User: A tryptophan sits among tyrosines and arginines on a largely helical face of my target, a bacterial ParE-like toxin domain-containing protein. How does my minibinder meet that face?

Target: MKSLTRPSFWRAYATLDPRTREAARRAYRLFAENPAHPSLRFKPLGGYDHVWSVRINEQYRAVDERRGDTIVWVWVGSHNDLDNLFG

Starting binder: MTKEQIEKLAKDLGPEEIELIKKFGFKTVDELIEELEYAAKDFGSPYFAKILKVVKKYKKKEQ

Here is the predicted structure of the unmutated complex.
């Protein structure tokens, strides 16, 4: 399973404070090592077949697109923002 | 970072990279370099590594 990132992810990442940016980087590396790690809660986003979510910490989530064996990180933000955008 | 600094970087970077630098909103080139180093390393990102190389070259000329 390969991880890639899109410009949309970077634009969202740039809006995060430094602690949250560090958390996002840590989650990305942990995902590369073990996507099944329980802290990541890697799962399909409800109502979408190819869209998945990853937990960064209590307040923050990443959204991924799954393309076969490739995971593309497309967005990051608060779980409230995720619910508003994808809920 | 100042408008002049961003304009000089725009000569060697594309509009997407310039937009990203503006979104980070760092006040100094050194702060931007530090973030780019973290991102290039932790994401294993050729994209950030390319940006980092250009920004470091700009910093050398600023001295």

Expert: Every structure and every effect on binding described here is a computed prediction, not a measurement. The tryptophan, target W10, touches binder L20 in helix 2 and Y47 and F48 in helix 4. Binder helix 2 also rests K23 on target R11, and F24 on target Y13 and A14. Helix 3 presents E35, Y38, D42 and F43 to a patch of target aromatics and arginines.

Each step is made from the best design so far, the incumbent, and compared with it.

User: What does E35G do in binder helix 3?

Expert: It ranks far worse. E35 lies against target Y13 and R21, hydrogen-bonds to Y13, and forms salt bridges with R21 and R25. The variant has no reliable pose. Glycine has no side chain to make those contacts and tends to loosen helices, and either could explain the result. E35 stays.

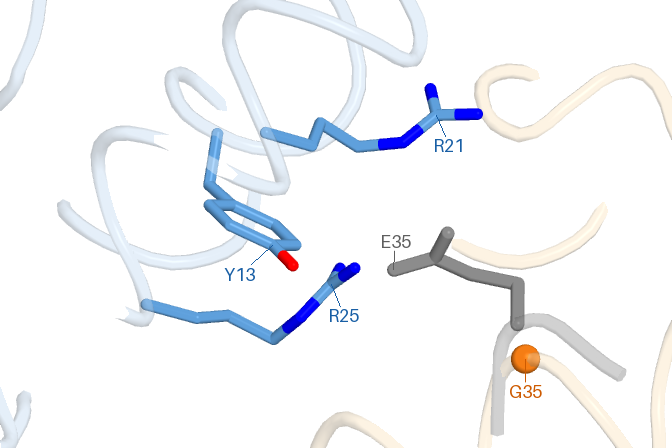
E35G beside target Y13, R21 and R25, with the old side chain gray, the new residue orange and target residues blue. Throughout, dashed lines are the polar contacts of just the one model drawn; the text follows the consensus of the predictions, so the two can differ.

User: And D42E, further along that helix?

Expert: Predicted affinity decreases sharply, so D42 is kept. The aspartate touches target R25 and R29, forming a salt bridge with R25, while the glutamate variant cannot be placed with confidence. The charge is unchanged, which suggests that the extra length is the difficulty.

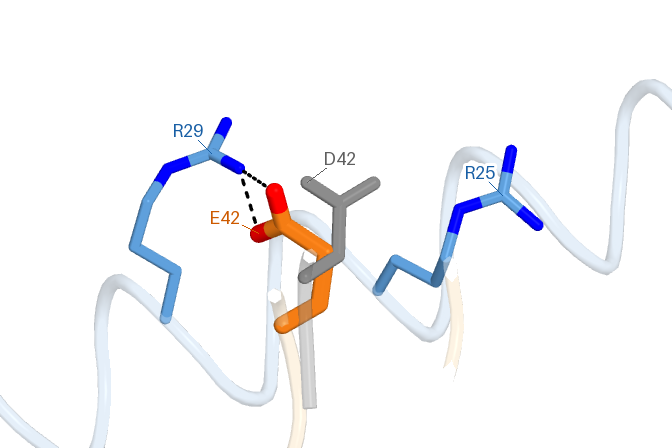
D42E with target R25 and R29.

User: How do L20Y and F48R fare together?

Expert: They bring a large predicted loss and are dropped. Both original residues contact target W10, and the variant's position is uncertain. A bulkier ring at 20 or a positive charge at 48 might disturb the nonpolar packing there, but the pair does not separate those possibilities.

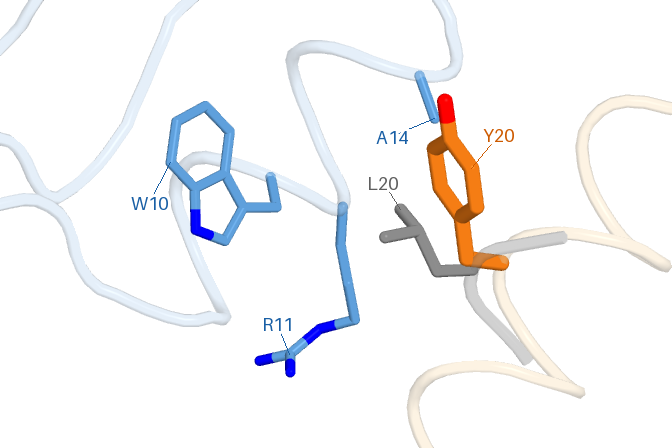
L20Y near target W10, R11 and A14, with the variant overlaid on the earlier design's pose.

User: What about F43D in helix 3?

Expert: It is far inferior by the score, leaving the starting design in place. Binder F43 nestles among target F9, Y13, R25 and Y28. No dependable arrangement emerges with aspartate. Despite the nearby arginine, a small charged group is probably a poor replacement for a ring in such aromatic surroundings.

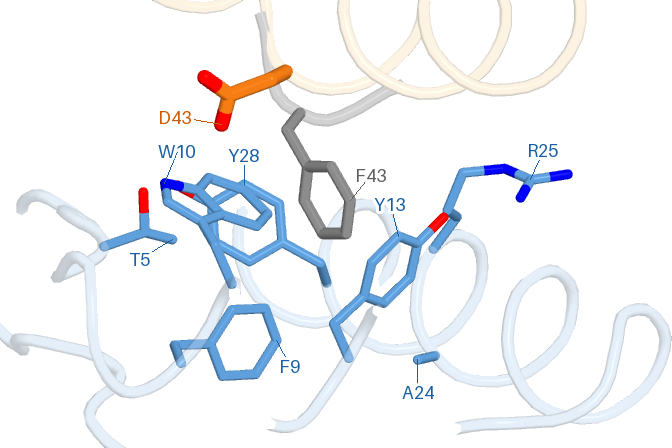
F43D, superimposed on the earlier design's pose, among target residues including F9, Y13, R25 and Y28.

User: What happens with F48M in helix 4?

Expert: Predicted affinity increases greatly, and this variant becomes the incumbent. M48 lies against target W10, as F48 does in the starting design. In addition, binder A39 now reaches W10, and binder Y47 reaches target P7. Methionine is still hydrophobic but slimmer and more flexible, which plausibly lets the neighboring residues settle around the tryptophan.

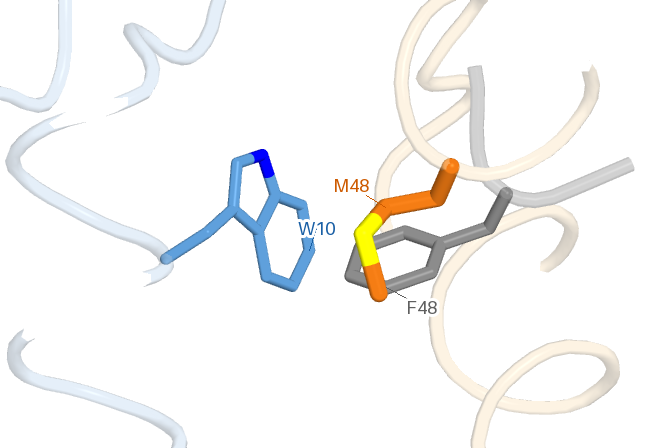
F48M next to target W10.

User: With M48 present, what does D42E do?

Expert: The design ranks far worse, and D42 remains. In this incumbent, the aspartate forms salt bridges with both target R25 and R29. Glutamate again leaves the pose unresolved, so the apparent preference for the shorter acid holds in both backgrounds.

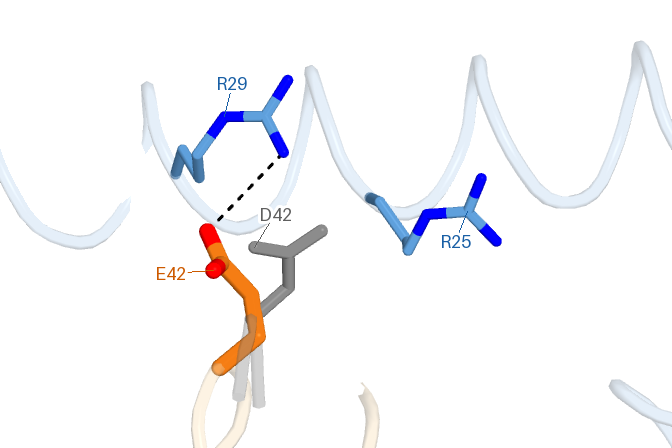
D42E alongside target R25 and R29.

User: Suppose helix 3 takes Y38I and A39L.

Expert: The predicted loss is large, and neither is kept. I38 preserves the contact with target R25, and L39 touches target Y13 as well as W10. However, binder E35 loses its packing against Y13 and R21, and D42 its packing against R29. The larger residue at 39 may nudge the helix away from its other partners, though neither substitution is tested alone.

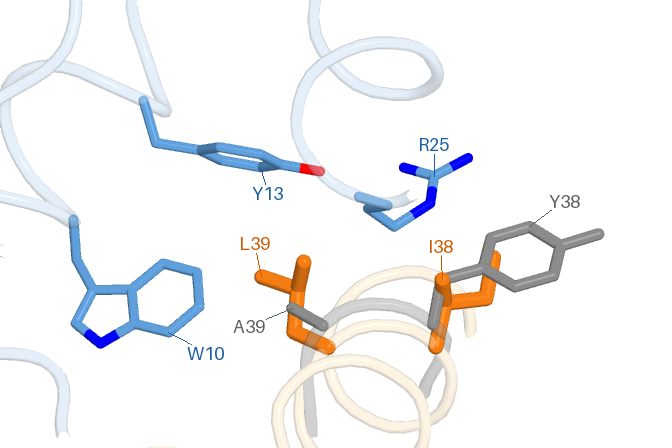
A39L and Y38I with target W10, Y13 and R25.

User: What comes of K23E with Y38L?

Expert: This pair ranks better, and both carry forward. Binder position 23 shifts from target R11 to A14 and T15, while binder L20 picks up R11. L38 takes over the tyrosine's contact with target R25, so a ring seems unnecessary there. An acid might suit this positively charged face, but E23 shows no salt bridge, and the credit could belong to either change.

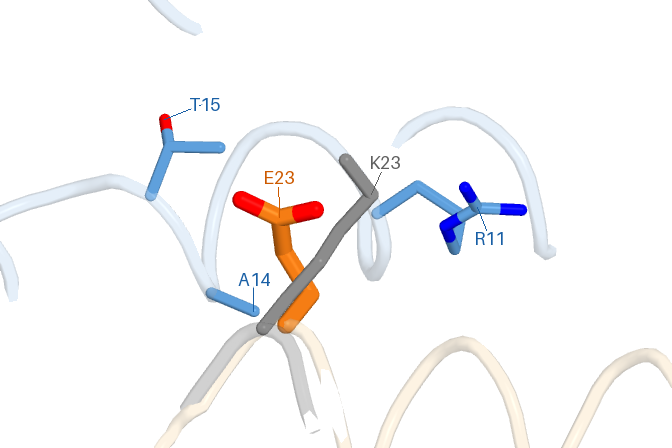
K23E near target R11, A14 and T15.

User: And D42E combined with M48F?

Expert: By the score it is far inferior, so the incumbent stands. E42 still touches target R25 and keeps a salt bridge to R29, but gives up the bridge to R25 and the packing against R29. F48 contacts target W10, while binder A39 and F43 lose touch with it. Both the charged patch and the fit around the tryptophan appear to suffer.

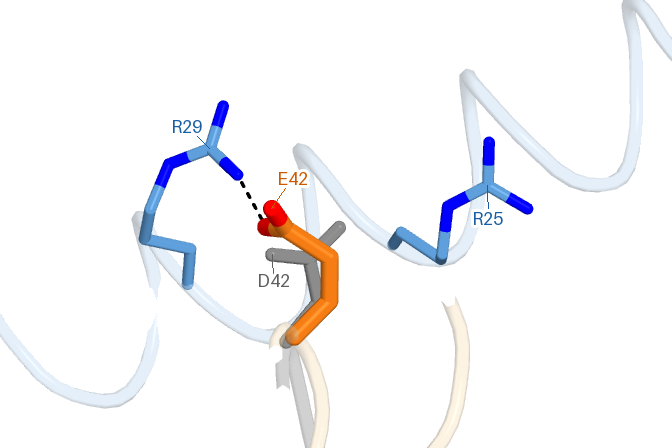
D42E shown with target R25 and R29.

User: How about E35D and L38V, both in helix 3?

Expert: Predicted affinity decreases steeply, and the pair is set aside. In the incumbent, E35 links target Y13, R21 and R25, and L38 leans on R25. The variant yields no trustworthy pose. Each substitution shortens a side chain while keeping its character, so insufficient reach is a reasonable guess, as is a less stable helix.

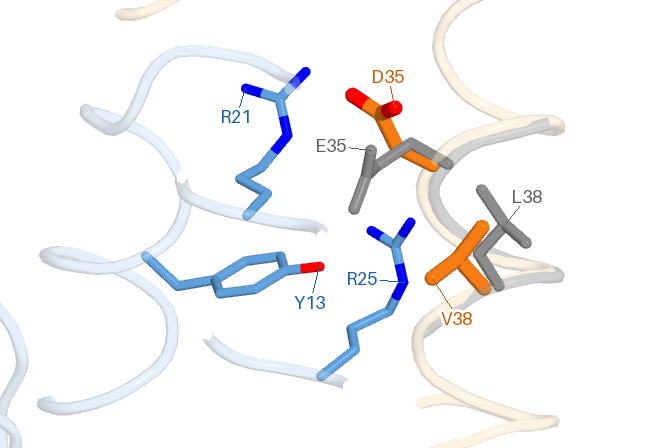
E35D and L38V, placed on the earlier design's pose, with target Y13, R21 and R25.

User: What do L20I and E23K do in helix 2?

Expert: They give a predicted gain and enter the incumbent. Like the leucine it replaces, I20 contacts target W10 and R11. The restored K23 keeps target T15 and exchanges A14 for R11. Isoleucine's branching may fit better, or lysine's long hydrocarbon stem may pack usefully, but these similar contacts do not settle the cause.

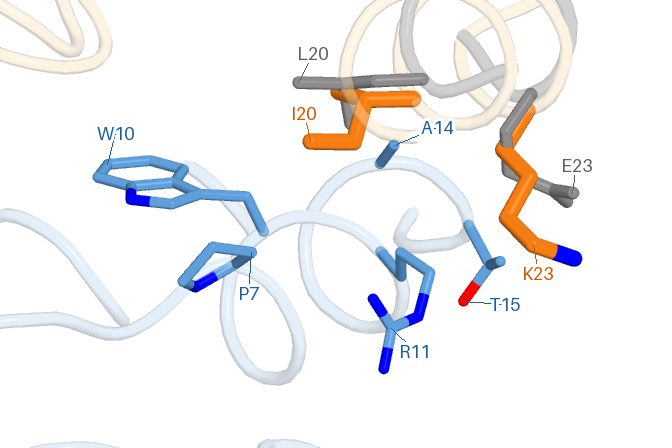
L20I and E23K with target P7, W10, R11, A14 and T15.

User: What is the effect of D42K plus Y47N?

Expert: The variant ranks far worse and is discarded. Binder D42 pairs with target R25 and R29, and Y47 covers target P7 and W10; after the change, the binder's placement is unclear. Lysine would be expected to repel the arginines, and asparagine offers much less packing surface than tyrosine. Either could contribute.

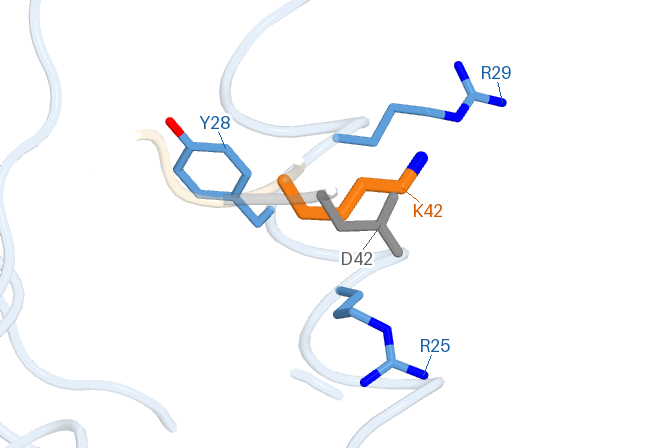
D42K beside target R25, Y28 and R29.

User: And F24E together with Y47W?

Expert: A large predicted loss follows, so F24 and Y47 stay. Binder F24 rests on target Y13, A14 and R21, and Y47 on P7 and W10. The variant's pose is too uncertain to read new contacts from. Glutamate may sacrifice nonpolar packing despite the nearby arginine, or tryptophan may be too bulky at 47.

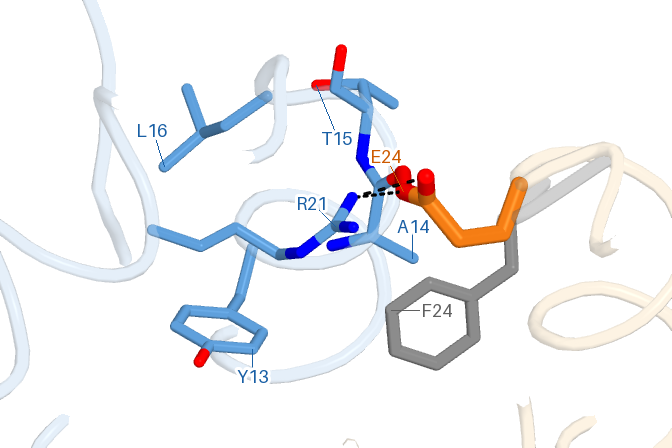
F24E among target residues including Y13, A14 and R21.

User: Where does K23D with F43M land?

Expert: It ranks worse, and the incumbent is unchanged. D23 forms a salt bridge with target R11 in place of lysine's packing against R11 and T15. M43 retains the phenylalanine's contacts with target F9, W10, R25 and Y28 but misses Y13. The lost packing, at one position or both, seems to outweigh the new charge pair.

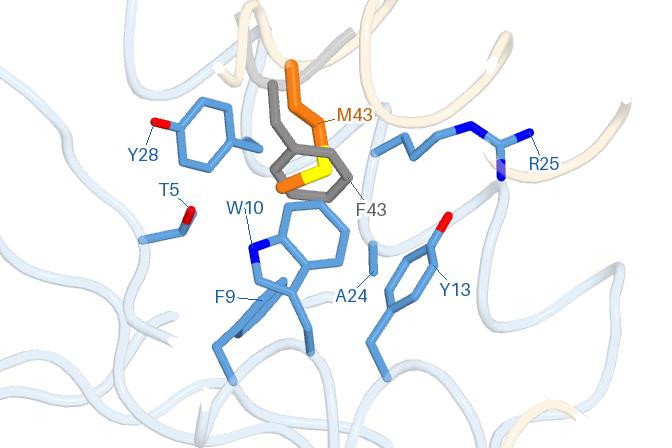
F43M with target residues including F9, W10, Y13, R25 and Y28.

User: What about D12S in helix 1, along with L38I?

Expert: Predicted affinity is about the same, and the incumbent is retained. Neither residue at binder position 12 makes a lasting contact with the target. I38 touches target R25 just as leucine does, although binder D42 loses its packing against R29. Isoleucine thus looks tolerable here, which tentatively points to A39L as the trouble in the earlier step with Y38I.

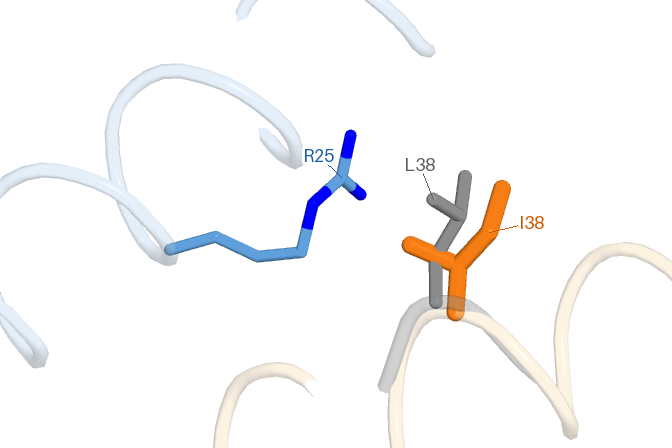
L38I next to target R25.

User: How does the design respond to E16Q and F43H?

Expert: It is far inferior by the score, and neither substitution is adopted. Binder E16, in helix 2, only grazes target P7 and R11, whereas F43 is surrounded by F9, W10, Y13, R25 and Y28. No convincing pose is found for the variant. Histidine's smaller, more polar ring is the likelier cause, though removing an acid near R11 could also matter.

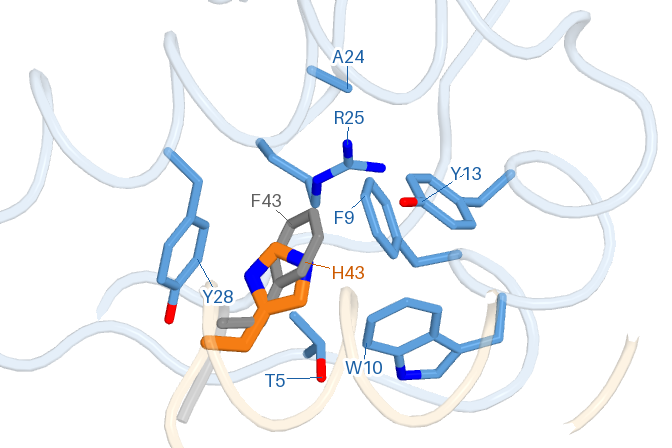
F43H, overlaid on the earlier design's pose, amid target residues including F9, W10, Y13 and Y28.

User: What follows from D42Q and M48Y?

Expert: Predicted affinity decreases greatly, so D42 and M48 remain. Q42 touches and hydrogen-bonds to target R25, but the salt bridges to R25 and R29 are gone. Y48 still meets target W10, with rearranged neighbors: binder F24 and L36 gain contact with W10 as F43 loses it. Binder E35 gains packing against Y13, and K23 leaves T15. The added contacts apparently cannot offset the missing charge, the ring at 48, or both.

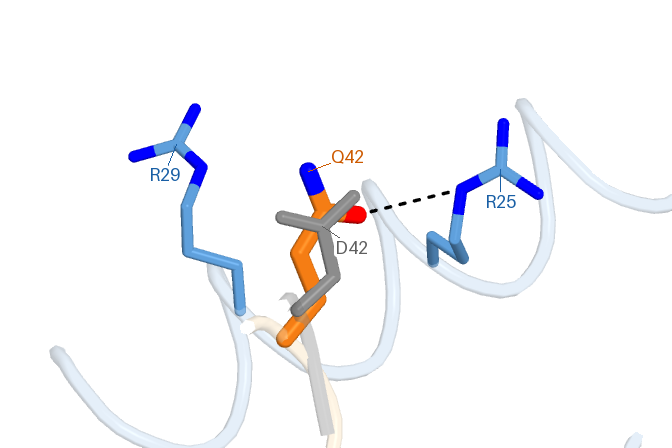
D42Q with target R25 and R29.

User: And M48F by itself?

Expert: It ranks far worse, and methionine is kept. Either residue contacts target W10. Elsewhere, binder E35 gains packing against target Y13 and K23 loses T15, modest shifts that do not explain so large a difference. The result does mirror the earlier F48M step, supporting a preference for methionine over phenylalanine here.

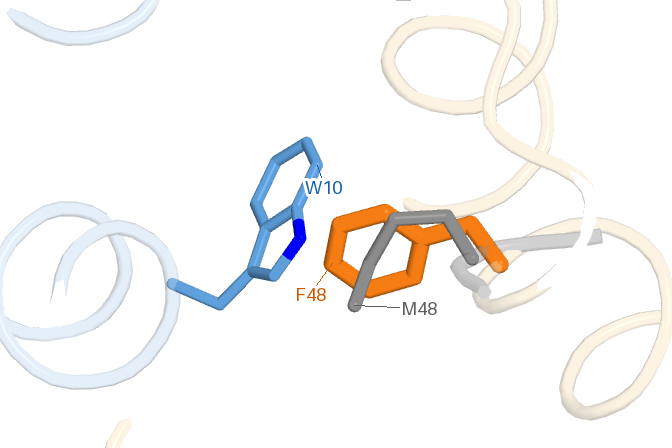
M48F beside target W10.

User: Which design is best overall, and what does this target want from a binder?

Expert: The best is the incumbent formed at the L20I and E23K step. It ranks far better than the start, from which it differs by L20I, Y38L and F48M, and its interface is predicted with confidence.

Final binder: MTKEQIEKLAKDLGPEEIEIIKKFGFKTVDELIEELELAAKDFGSPYMAKILKVVKKYKKKEQ

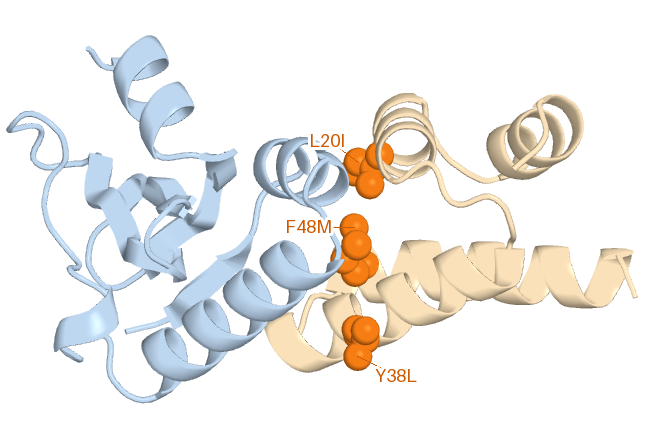
The whole final complex, with the target pale blue, the binder pale orange and the side chains that differ from the start as orange spheres.

The predictions favor a close, largely nonpolar fit around target W10, supplied by binder I20, A39, F43, Y47 and M48. The clearest preference is for flexible methionine over phenylalanine at 48. Tyrosine and arginine there also fare poorly, as does leucine at 39, though each appears only in a pair. At 43, the predictions favor phenylalanine, whose hydrophobic ring spans the target's aromatic patch.

Facing target R21, R25 and R29, they favor acids of particular lengths: glutamate at binder 35, which also hydrogen-bonds to target Y13, and aspartate at 42. On the less direct evidence of paired substitutions, they support leucine or isoleucine at 38, I20 together with K23, and keeping F24 and Y47. They disfavor stripping the side chain from 35, lengthening the acid at 42, and putting charged or small polar residues in place of the rings at 24, 43 and 47.